Target, a tail assembly chaperone: MKKAKFDENGFPAAFYDTNAYDDPSAVIPPDAVEITDEQWMACLTNPRGWKWENGGLVKYTPPPPAPVFPQLSARQFWQAAFAIGVKEEDLIADIANKDSPFYIADDKDRESVLIDISKATSFTRDYKLLKKMAEVYKIPDEQLDTLWNWAATI

Starting design, a 90-residue minibinder: SEKEREKKELIKRLQSLYKRHEKDIEELKKGGTAIEVRFLKRMVKNFLEFVENLMEDFDFKELEELKEGFKDLIEELDELEVEAEAIEAN

The predicted pose of the binder on its target:
């Protein structure tokens, strides 16, 4: 008899065969469920391709991975920003200027961003200030991706 | 080559930004504040500087056209700034 334990997300976590033990009840967890030999082999062969849902095993196709963007050095990042009309010194002033579109009213958030600008040696594609820049300048994600990949080559 | 293709894509990006700023100026004419005009003018001046820096290393006709285009936009923004300031002073 084949049994399997599934995790809280429904993925196979452990596999048991009652014929492998002198005392199966001492080894096999009580929350393990009976599965067929075909199900047992399917889960062993491809444990990420199956989930236990509603008392049955169903095929699972993971979502595609997100695109991977390289980190930019500070030089590369600010060259990319310059290509869309943003200079580091102007952005620093704007962050503290209540009349600017980049104004950050919260004192703690403003200081954190100013430290990042002045001290960071690299930036990631998901950096929060980059989202704000894209909103203010109405840059679509596709164009921003193109600019990012260009900056990674300089 | 890939370097040449990447440069052509950058030029296309800059041309798109030029057209975008033409549209932004037209929107500011409808009731933009002097502060809004000054921020756009600074951004267009930064674009002009960026293009001028690229022209030191590259001799593309498209870069010369962009340079002249951004200069024209700055002239429009200078006029718009004066108009916006005059309205706000009254």
């Amino acid at each position: 008899m084949k049994k399997a334990k599934f995790d809280e997300n429904g993925f196979p976590a452990a596999f048991y065969d009652t014929n492998a033990y002198d005392d199966p009840s001492a080894v096999i967890p009580p929350d393990a469920v009976e599965i067929t030999d075909e199900q047992w082999m399917a889960c062993l062969t491809n444990p990420r391709g199956w989930k236990w849902e509603n008392g049955g095993l169903v095929k699972y196709t993971p979502p595609p991975p997100a695109p991977v963007f390289p980190q930019l050095s500070a030089r590369q990042f600010w060259q990319a920003a310059f290509a869309i009309g943003v200079k580091e010194e102007d952005l620093i002033a704007d962050i503290a200027n209540k009349d600017s579109p980049f104004y950050i009213a919260d004192d703690k958030d403003r200081e954190s961003v100013l430290i990042d600008i002045s001290k960071a040696t690299s930036f990631t594609r998901d950096y929060k200030l980059l989202k704000k820049m894209a909103e203010v300048y109405k840059i679509p994600d596709e164009q921003l991706d193109t600019l990012w990949n260009w900056a990674a080559t300089i | 080559s890939e370097k040449e293709r990447e440069k052509k894509e950058l030029i296309k990006r800059l041309q798109s930004l030029y057209k975008r700023h033409e549209k932004d100026i037209e929107e500011l004419k409808k009731g933009g504040t002097a502060i809004e005009v000054r921020f756009l003018k600074r951004m267009v001046k930064n674009f002009l500087e960026f293009v001028e820096n690229l022209m030191e290393d590259f001799d593309f006709k498209e870069l010369e056209e962009l340079k002249e285009g951004f200069k024209d936009l700055i002239e429009e923004l200078d006029e718009l700034e004066v108009e916006a300031e005059a309205i706000e002073a009254n």

The site on the target centres on Phe82, Ala83 and Ile84, which end a helix, and Gly85 and Lys87 in the following loop. On one side is a helical face bearing Gln143, Thr146, Leu147, Trp150 and Thr153. The rest includes Tyr137, Lys138, the acidic Asp90 and Asp94, and a loop through Asp99 and Pro101. The binder's first helix runs from the target's Trp150 toward Lys138, and its second runs from the Asp99 loop toward Phe82. All structures and binding changes here are computed predictions rather than measurements.

The first variant changes Ile35 to His in the binder's second helix, where the isoleucine rests against the target's Asp99. According to the prediction, it binds about as well as the starting design. The histidine keeps that contact and adds a hydrogen bond to the Asp99 backbone, which may be worth little on a loop where water can compete. Ile35 stays.

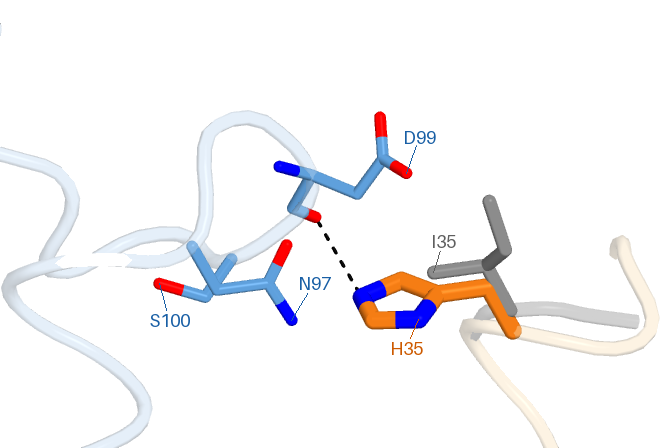
Ile35 to His beside the target's Asn97, Asp99 and Ser100, with the old side chain gray, the new one orange and target residues blue. Throughout, dashed lines are the polar contacts of just the one model drawn; the description keeps to bonds found in a majority of the models.

Phe39 to Tyr and Arg42 to His come together in the second helix. Phe39 lies against the target's Pro101, and Arg42 forms salt bridges with its Asp90 and Asp94. With these mutations in the binder, predicted affinity falls. Neither new side chain can be placed reliably. Histidine is shorter than arginine and mostly neutral, so lost charge pairing is a plausible cause, though the tyrosine may contribute. Both are dropped.

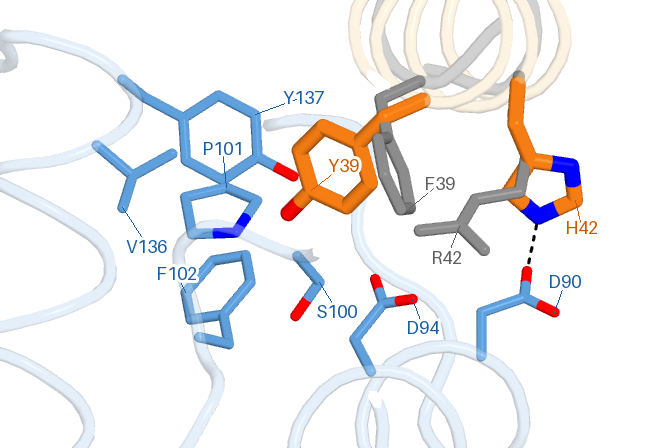
Phe39 to Tyr and Arg42 to His, with target residues including Asp90, Asp94 and Pro101.

In the first helix, Lys7 to Val is paired with Leu17 to Phe. Lys7 has no lasting contact with the target, while Leu17 touches its Ile84. Computed affinity increases over the starting design, making this the best design so far. Val7 makes no consistent contact either, Phe17 still meets Ile84, and the binder's Glu6 gains a hydrogen bond to the target's Thr153. The larger ring may fill the hydrophobic space better, but neither mutation is tested alone.

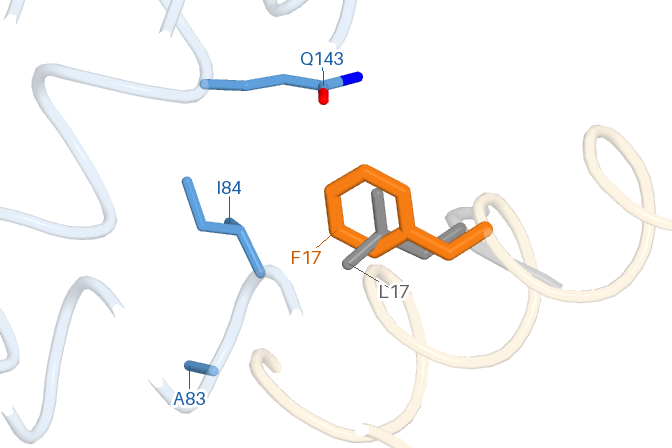
Leu17 to Phe beside the target's Ala83, Ile84 and Gln143.

The next variant combines Leu10 to Phe in the first helix with Phe50 to Ser and Asn53 to Trp in the second. On the target, Leu10 meets Trp150, Phe50 covers Phe82, Ala83 and Trp150, and Asn53 grazes Phe82. Predicted affinity declines sharply, and no reliable bound arrangement emerges. Serine probably leaves a hydrophobic patch uncovered, and the new rings may crowd it, but these effects cannot be separated. None is kept.

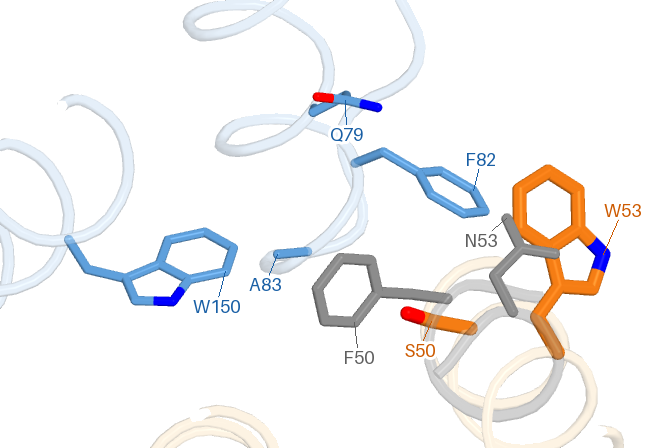
Phe50 to Ser and Asn53 to Trp near the target's Gln79, Phe82, Ala83 and Trp150.

Arg42 to Gln, Phe47 to Asn and Asn53 to Glu all lie in the second helix. Arg42 pairs with the target's Asp90 and Asp94, Phe47 sits on its Ile84 and Gly85, and Asn53 brushes its Phe82. This variant is predicted to bind far worse than the best design so far, and is set aside. Its contacts are uncertain. Removing a positive charge and adding a negative one may suit the acidic part of the site poorly, and asparagine may leave a gap at position 47.

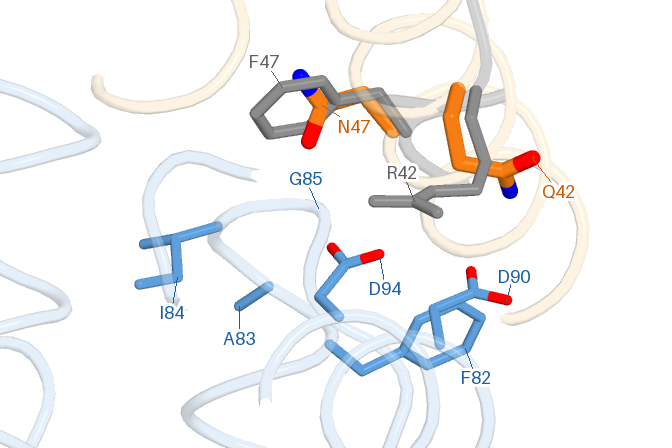
Arg42 to Gln and Phe47 to Asn, laid onto the earlier design's pose, near the target's Ile84, Gly85, Asp90 and Asp94.

Glu49 to Phe replaces a second-helix residue that leans on the target's Phe82 and forms a salt bridge with its Lys87. When this mutation goes into the binder, modelled affinity falls steeply. The phenylalanine has no dependable placement. It cannot pair with lysine, which suggests that the charge matters more here than extra hydrophobic surface. Glu49 stays.

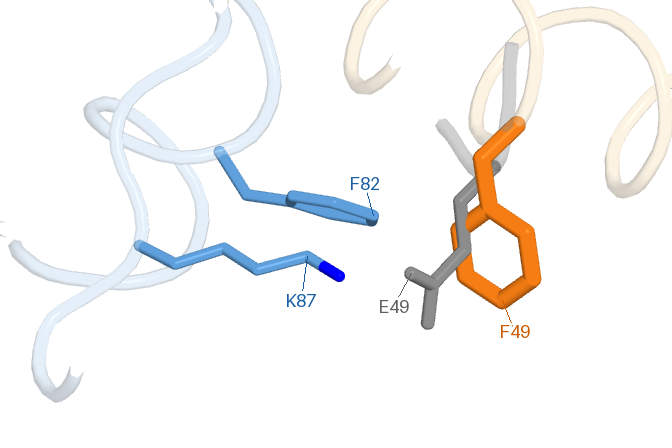
Glu49 to Phe beside the target's Phe82 and Lys87.

Met43 to Arg alters a second-helix residue that touches the target's Tyr137. Against the best design so far, predicted affinity increases greatly, and the mutation is carried forward. Arginine retains the Tyr137 contact, lies against the target's Gly85 and hydrogen bonds to its Ile84 backbone. The binder's Phe39 also shifts from Pro101 to Asp99 on the target. Arginine's long stem probably stands in for methionine while its tip satisfies an exposed carbonyl at the end of the target helix.

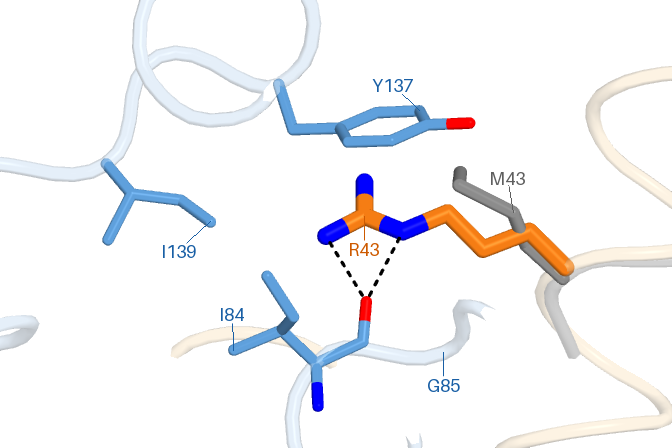
Met43 to Arg among the target's Ile84, Gly85, Tyr137 and Ile139.

Arg20 to Leu changes a first-helix residue that hydrogen bonds to the backbone of the target's Tyr137 and Lys138. For this variant, computed affinity holds steady. Leucine gives up those bonds and simply rests against Lys138, so they seem to add little net benefit. Arg20 is retained.

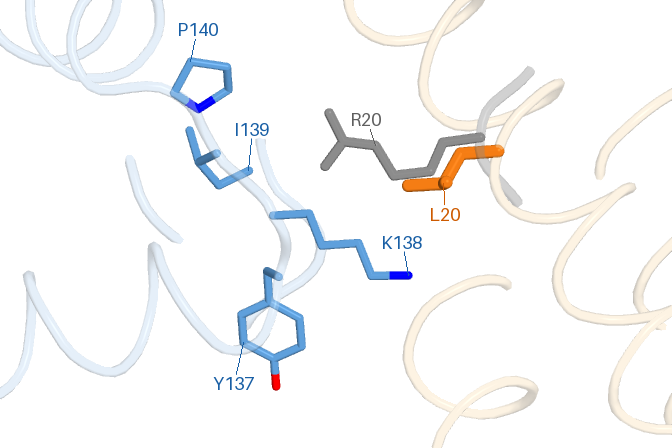
Arg20 to Leu beside the target's Tyr137, Lys138, Ile139 and Pro140.

Glu49 to Arg reverses the charge of the residue that meets the target's Phe82 and Lys87. According to the prediction, the variant binds worse than the best design so far. Arginine still touches Phe82, but the salt bridge is gone. Together with the phenylalanine result, this points to a preference for negative charge opposite Lys87, and Glu49 again stays.

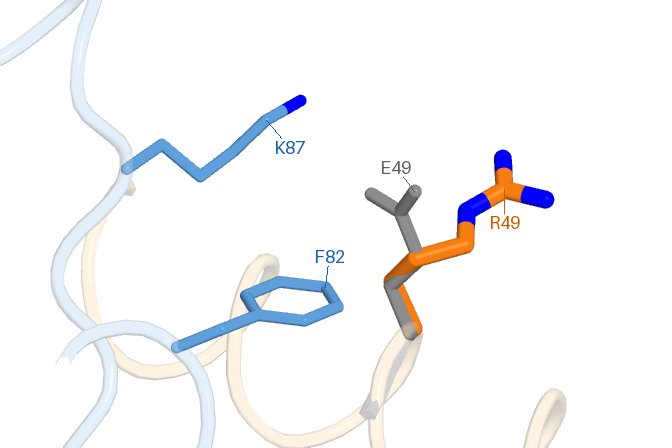
Glu49 to Arg beside the target's Phe82 and Lys87.

Phe47 to Gln puts an amide where a ring covers the target's Ile84 and Gly85. With this mutation, predicted affinity rises, giving a new best design so far. Glutamine keeps both contacts and hydrogen bonds to the target backbone at Ala83 and Ile84. Elsewhere, the binder's Phe17 reaches the target's Leu147 and Phe39 regains its Pro101, while the binder's Arg20 loses its backbone bonds. The amide likely caps the target helix as a ring cannot. The earlier asparagine may have been too short, or undone by its companion mutations.

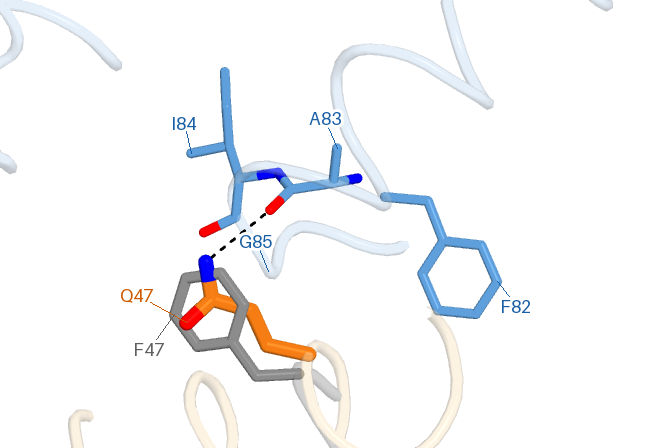
Phe47 to Gln against the target's Phe82, Ala83, Ile84 and Gly85.

Arg43 to Asn shortens the side chain that bonds to the target's Ile84 backbone and touches its Gly85 and Tyr137. Relative to the best design so far, modelled affinity decreases, so Arg43 stays. Asparagine bonds to the Ile84 and Gly85 backbone and still meets Tyr137. The binder's Arg20 recovers its bonds, but Gln47 loses its Ile84 bond and Gly85 contact. Hydrogen bonding alone seems insufficient here, and arginine's reach, charge or fit with Gln47 may matter too.

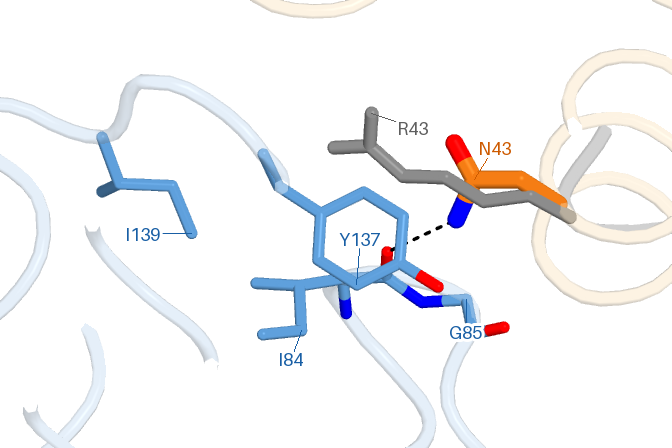
Arg43 to Asn among the target's Ile84, Gly85, Tyr137 and Ile139.

Glu6 to Tyr, Leu10 to Val and Arg13 to Val occupy successive turns of the first helix. On the target, Glu6 touches Thr153, Leu10 touches Trp150, and Arg13 lies along Gln143, Thr146 and Leu147. Predicted affinity improves, and all three are carried forward. Tyr6 spans the target's Asn149, Trp150 and Thr153, Val10 meets its Leu147 and Trp150, and Val13 keeps the arginine's partners. The binder's Ser16 gains a hydrogen bond to Gln143. Compact valines and a flanking ring may let the helices fit more closely, though the credit belongs to the set.

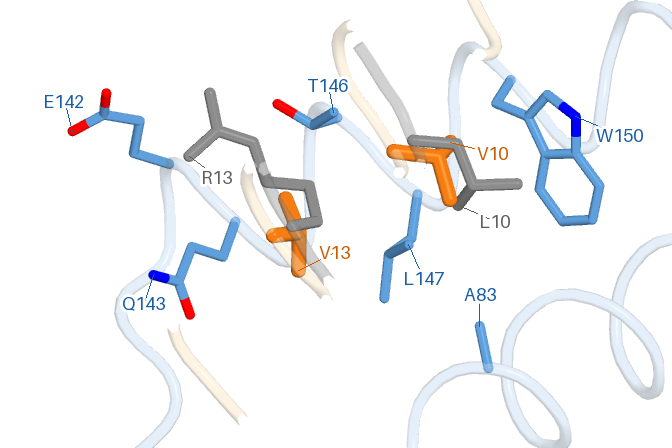
Arg13 to Val and Leu10 to Val, with target residues including Gln143, Thr146, Leu147 and Trp150.

Phe50 to Tyr adds a hydroxyl to the ring that sits on the target's Phe82, Ala83 and Trp150. The variant is predicted to bind much like the best design so far. Tyrosine stays on Phe82 and Ala83 and hydrogen bonds to Trp150. Other contacts form around the target's Trp150 and Thr153, but the binder's Asn46 loses its hold on the target's Phe82 and Asp90. The gains and losses may cancel, and Phe50 stays.

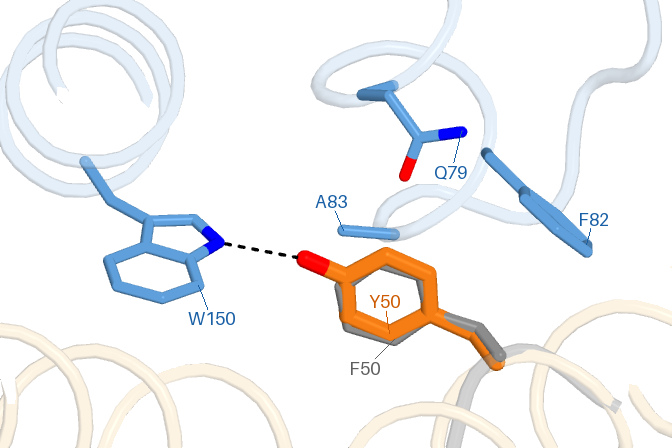
Phe50 to Tyr near the target's Gln79, Phe82, Ala83 and Trp150.

Val10 to Ile slightly enlarges the side chain facing the target's Leu147 and Trp150. With isoleucine in the binder, computed affinity holds. It also reaches the target's Thr146, while the binder's Phe17 loses touch with Leu147. There appears to be room for an extra carbon but no net reward, and Val10 remains.

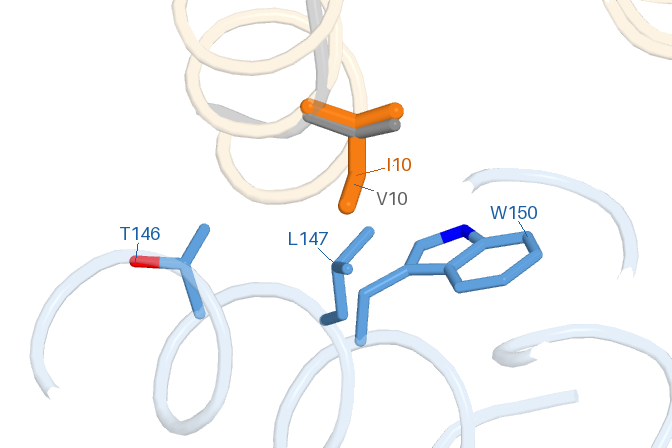
Val10 to Ile facing the target's Thr146, Leu147 and Trp150.

Asn46 to Thr changes a second-helix residue that touches the target's Phe82, Gly85 and Lys87 and hydrogen bonds to its Asp90 and Gly85 backbone. Compared with the best design so far, predicted affinity is maintained. Threonine preserves the packing without the bonds, suggesting that they barely repay the cost of displacing water. Asn46 is kept.

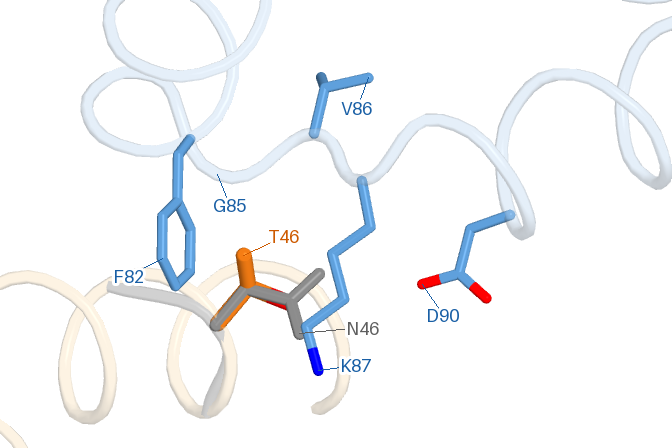
Asn46 to Thr beside the target's Phe82, Gly85, Val86, Lys87 and Asp90.

Val7 to Met and Val10 to Tyr enlarge two first-helix residues. Val7 only skims the target's Trp150, while Val10 sits against its Leu147 and Trp150. For this variant, modelled affinity declines, and both valines stay. Met7 remains marginal and Tyr10 additionally reaches the target's Ala83, but the binder's Tyr6 and Asn46 lose contact with the target's Asn149 and Phe82, respectively. A ring at position 10 may wedge the surfaces apart, although neither aromatic residue tried there is tested alone.

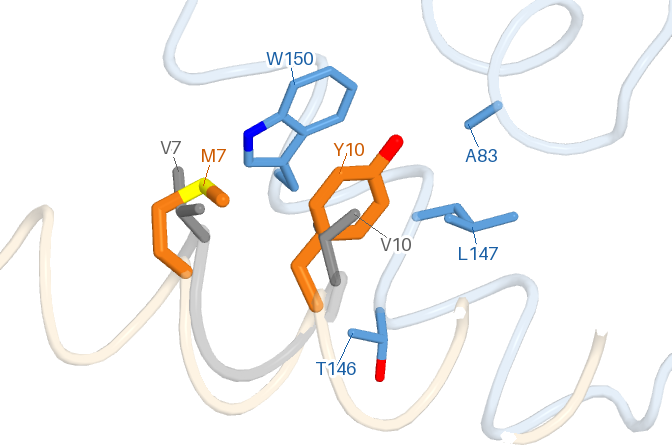
Val10 to Tyr and Val7 to Met near the target's Ala83, Thr146, Leu147 and Trp150.

Ile35 to Gly and Phe39 to Gly remove side chains that both touch the target's Asp99, with Phe39 also meeting its Ser100. According to the prediction, the variant binds about as well as the best design so far. Neither glycine stays in contact with the target, which implies that this loop contributes little. The mutations are not adopted.

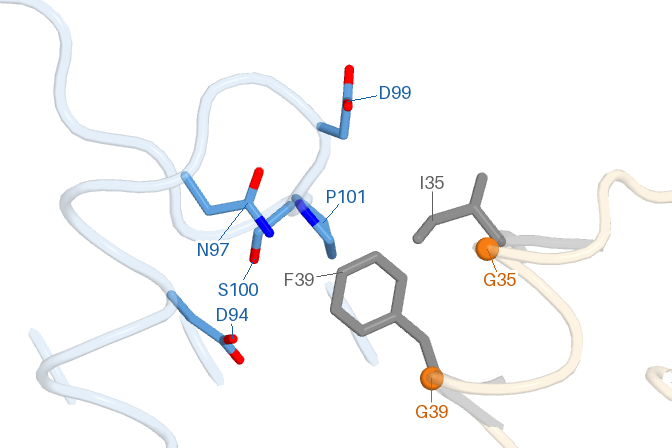
Phe39 to Gly and Ile35 to Gly, with target residues including Asp99, Ser100 and Pro101.

Asn46 to Arg puts a positive charge where asparagine meets the target's Phe82, Gly85, Lys87 and Asp90. When it goes into the binder, predicted affinity holds. Arginine keeps the packing and forms salt bridges with the target's Glu89 and Asp90, but loses the Gly85 backbone bond and sits close to the positive Lys87. Repulsion may offset the attraction, and Asn46 stays.

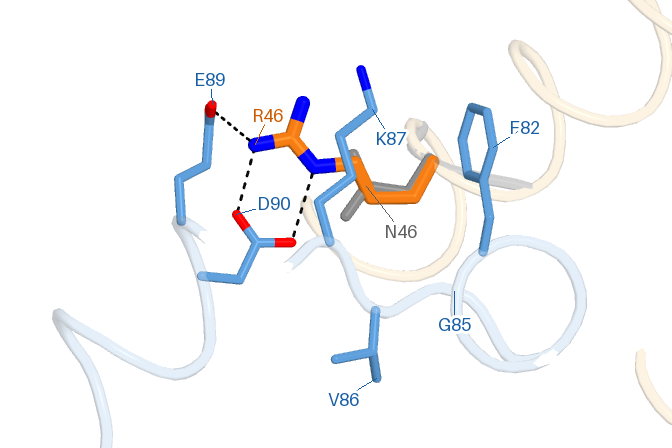
Asn46 to Arg, with target residues including Phe82, Lys87, Glu89 and Asp90.

The best design overall carries Glu6 to Tyr, Lys7 to Val, Leu10 to Val, Arg13 to Val, Leu17 to Phe, Met43 to Arg and Phe47 to Gln. It is predicted to bind far better than the starting design, and its interface is modelled with confidence.

Its sequence is: SEKERYVKEVIKVLQSFYKRHEKDIEELKKGGTAIEVRFLKRRVKNQLEFVENLMEDFDFKELEELKEGFKDLIEELDELEVEAEAIEAN

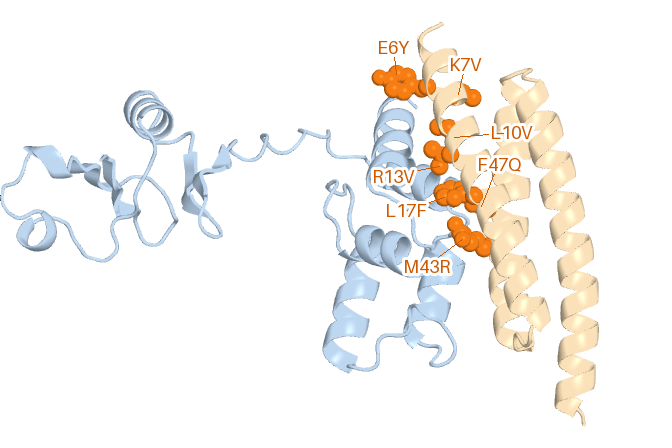
The whole final complex, with the target pale blue, the binder pale orange and side chains that differ from the start as orange spheres.

Against this target, the predictions favor long hydrogen-bond donors aimed at the backbone of Ala83 and Ile84, supplied by the binder's Arg43 and Gln47. They also favor an acidic residue at binder position 49, opposite the target's Lys87. Combined mutations support a largely hydrophobic face toward the target's Ile84, Leu147 and Trp150, with rings at binder positions 6 and 17 and compact branched side chains at 10 and 13. Position 50 accepts phenylalanine or tyrosine, and Arg42 is probably worth keeping opposite the target's Asp90 and Asp94.

Binder positions 20, 35, 39 and 46 tolerate quite different side chains, so an extra polar contact is no guarantee of a predicted gain. The predictions argue against losing the acid at 49 or shortening Arg43 to asparagine and, less certainly, against a bulky ring at 10 or a small polar residue at 50.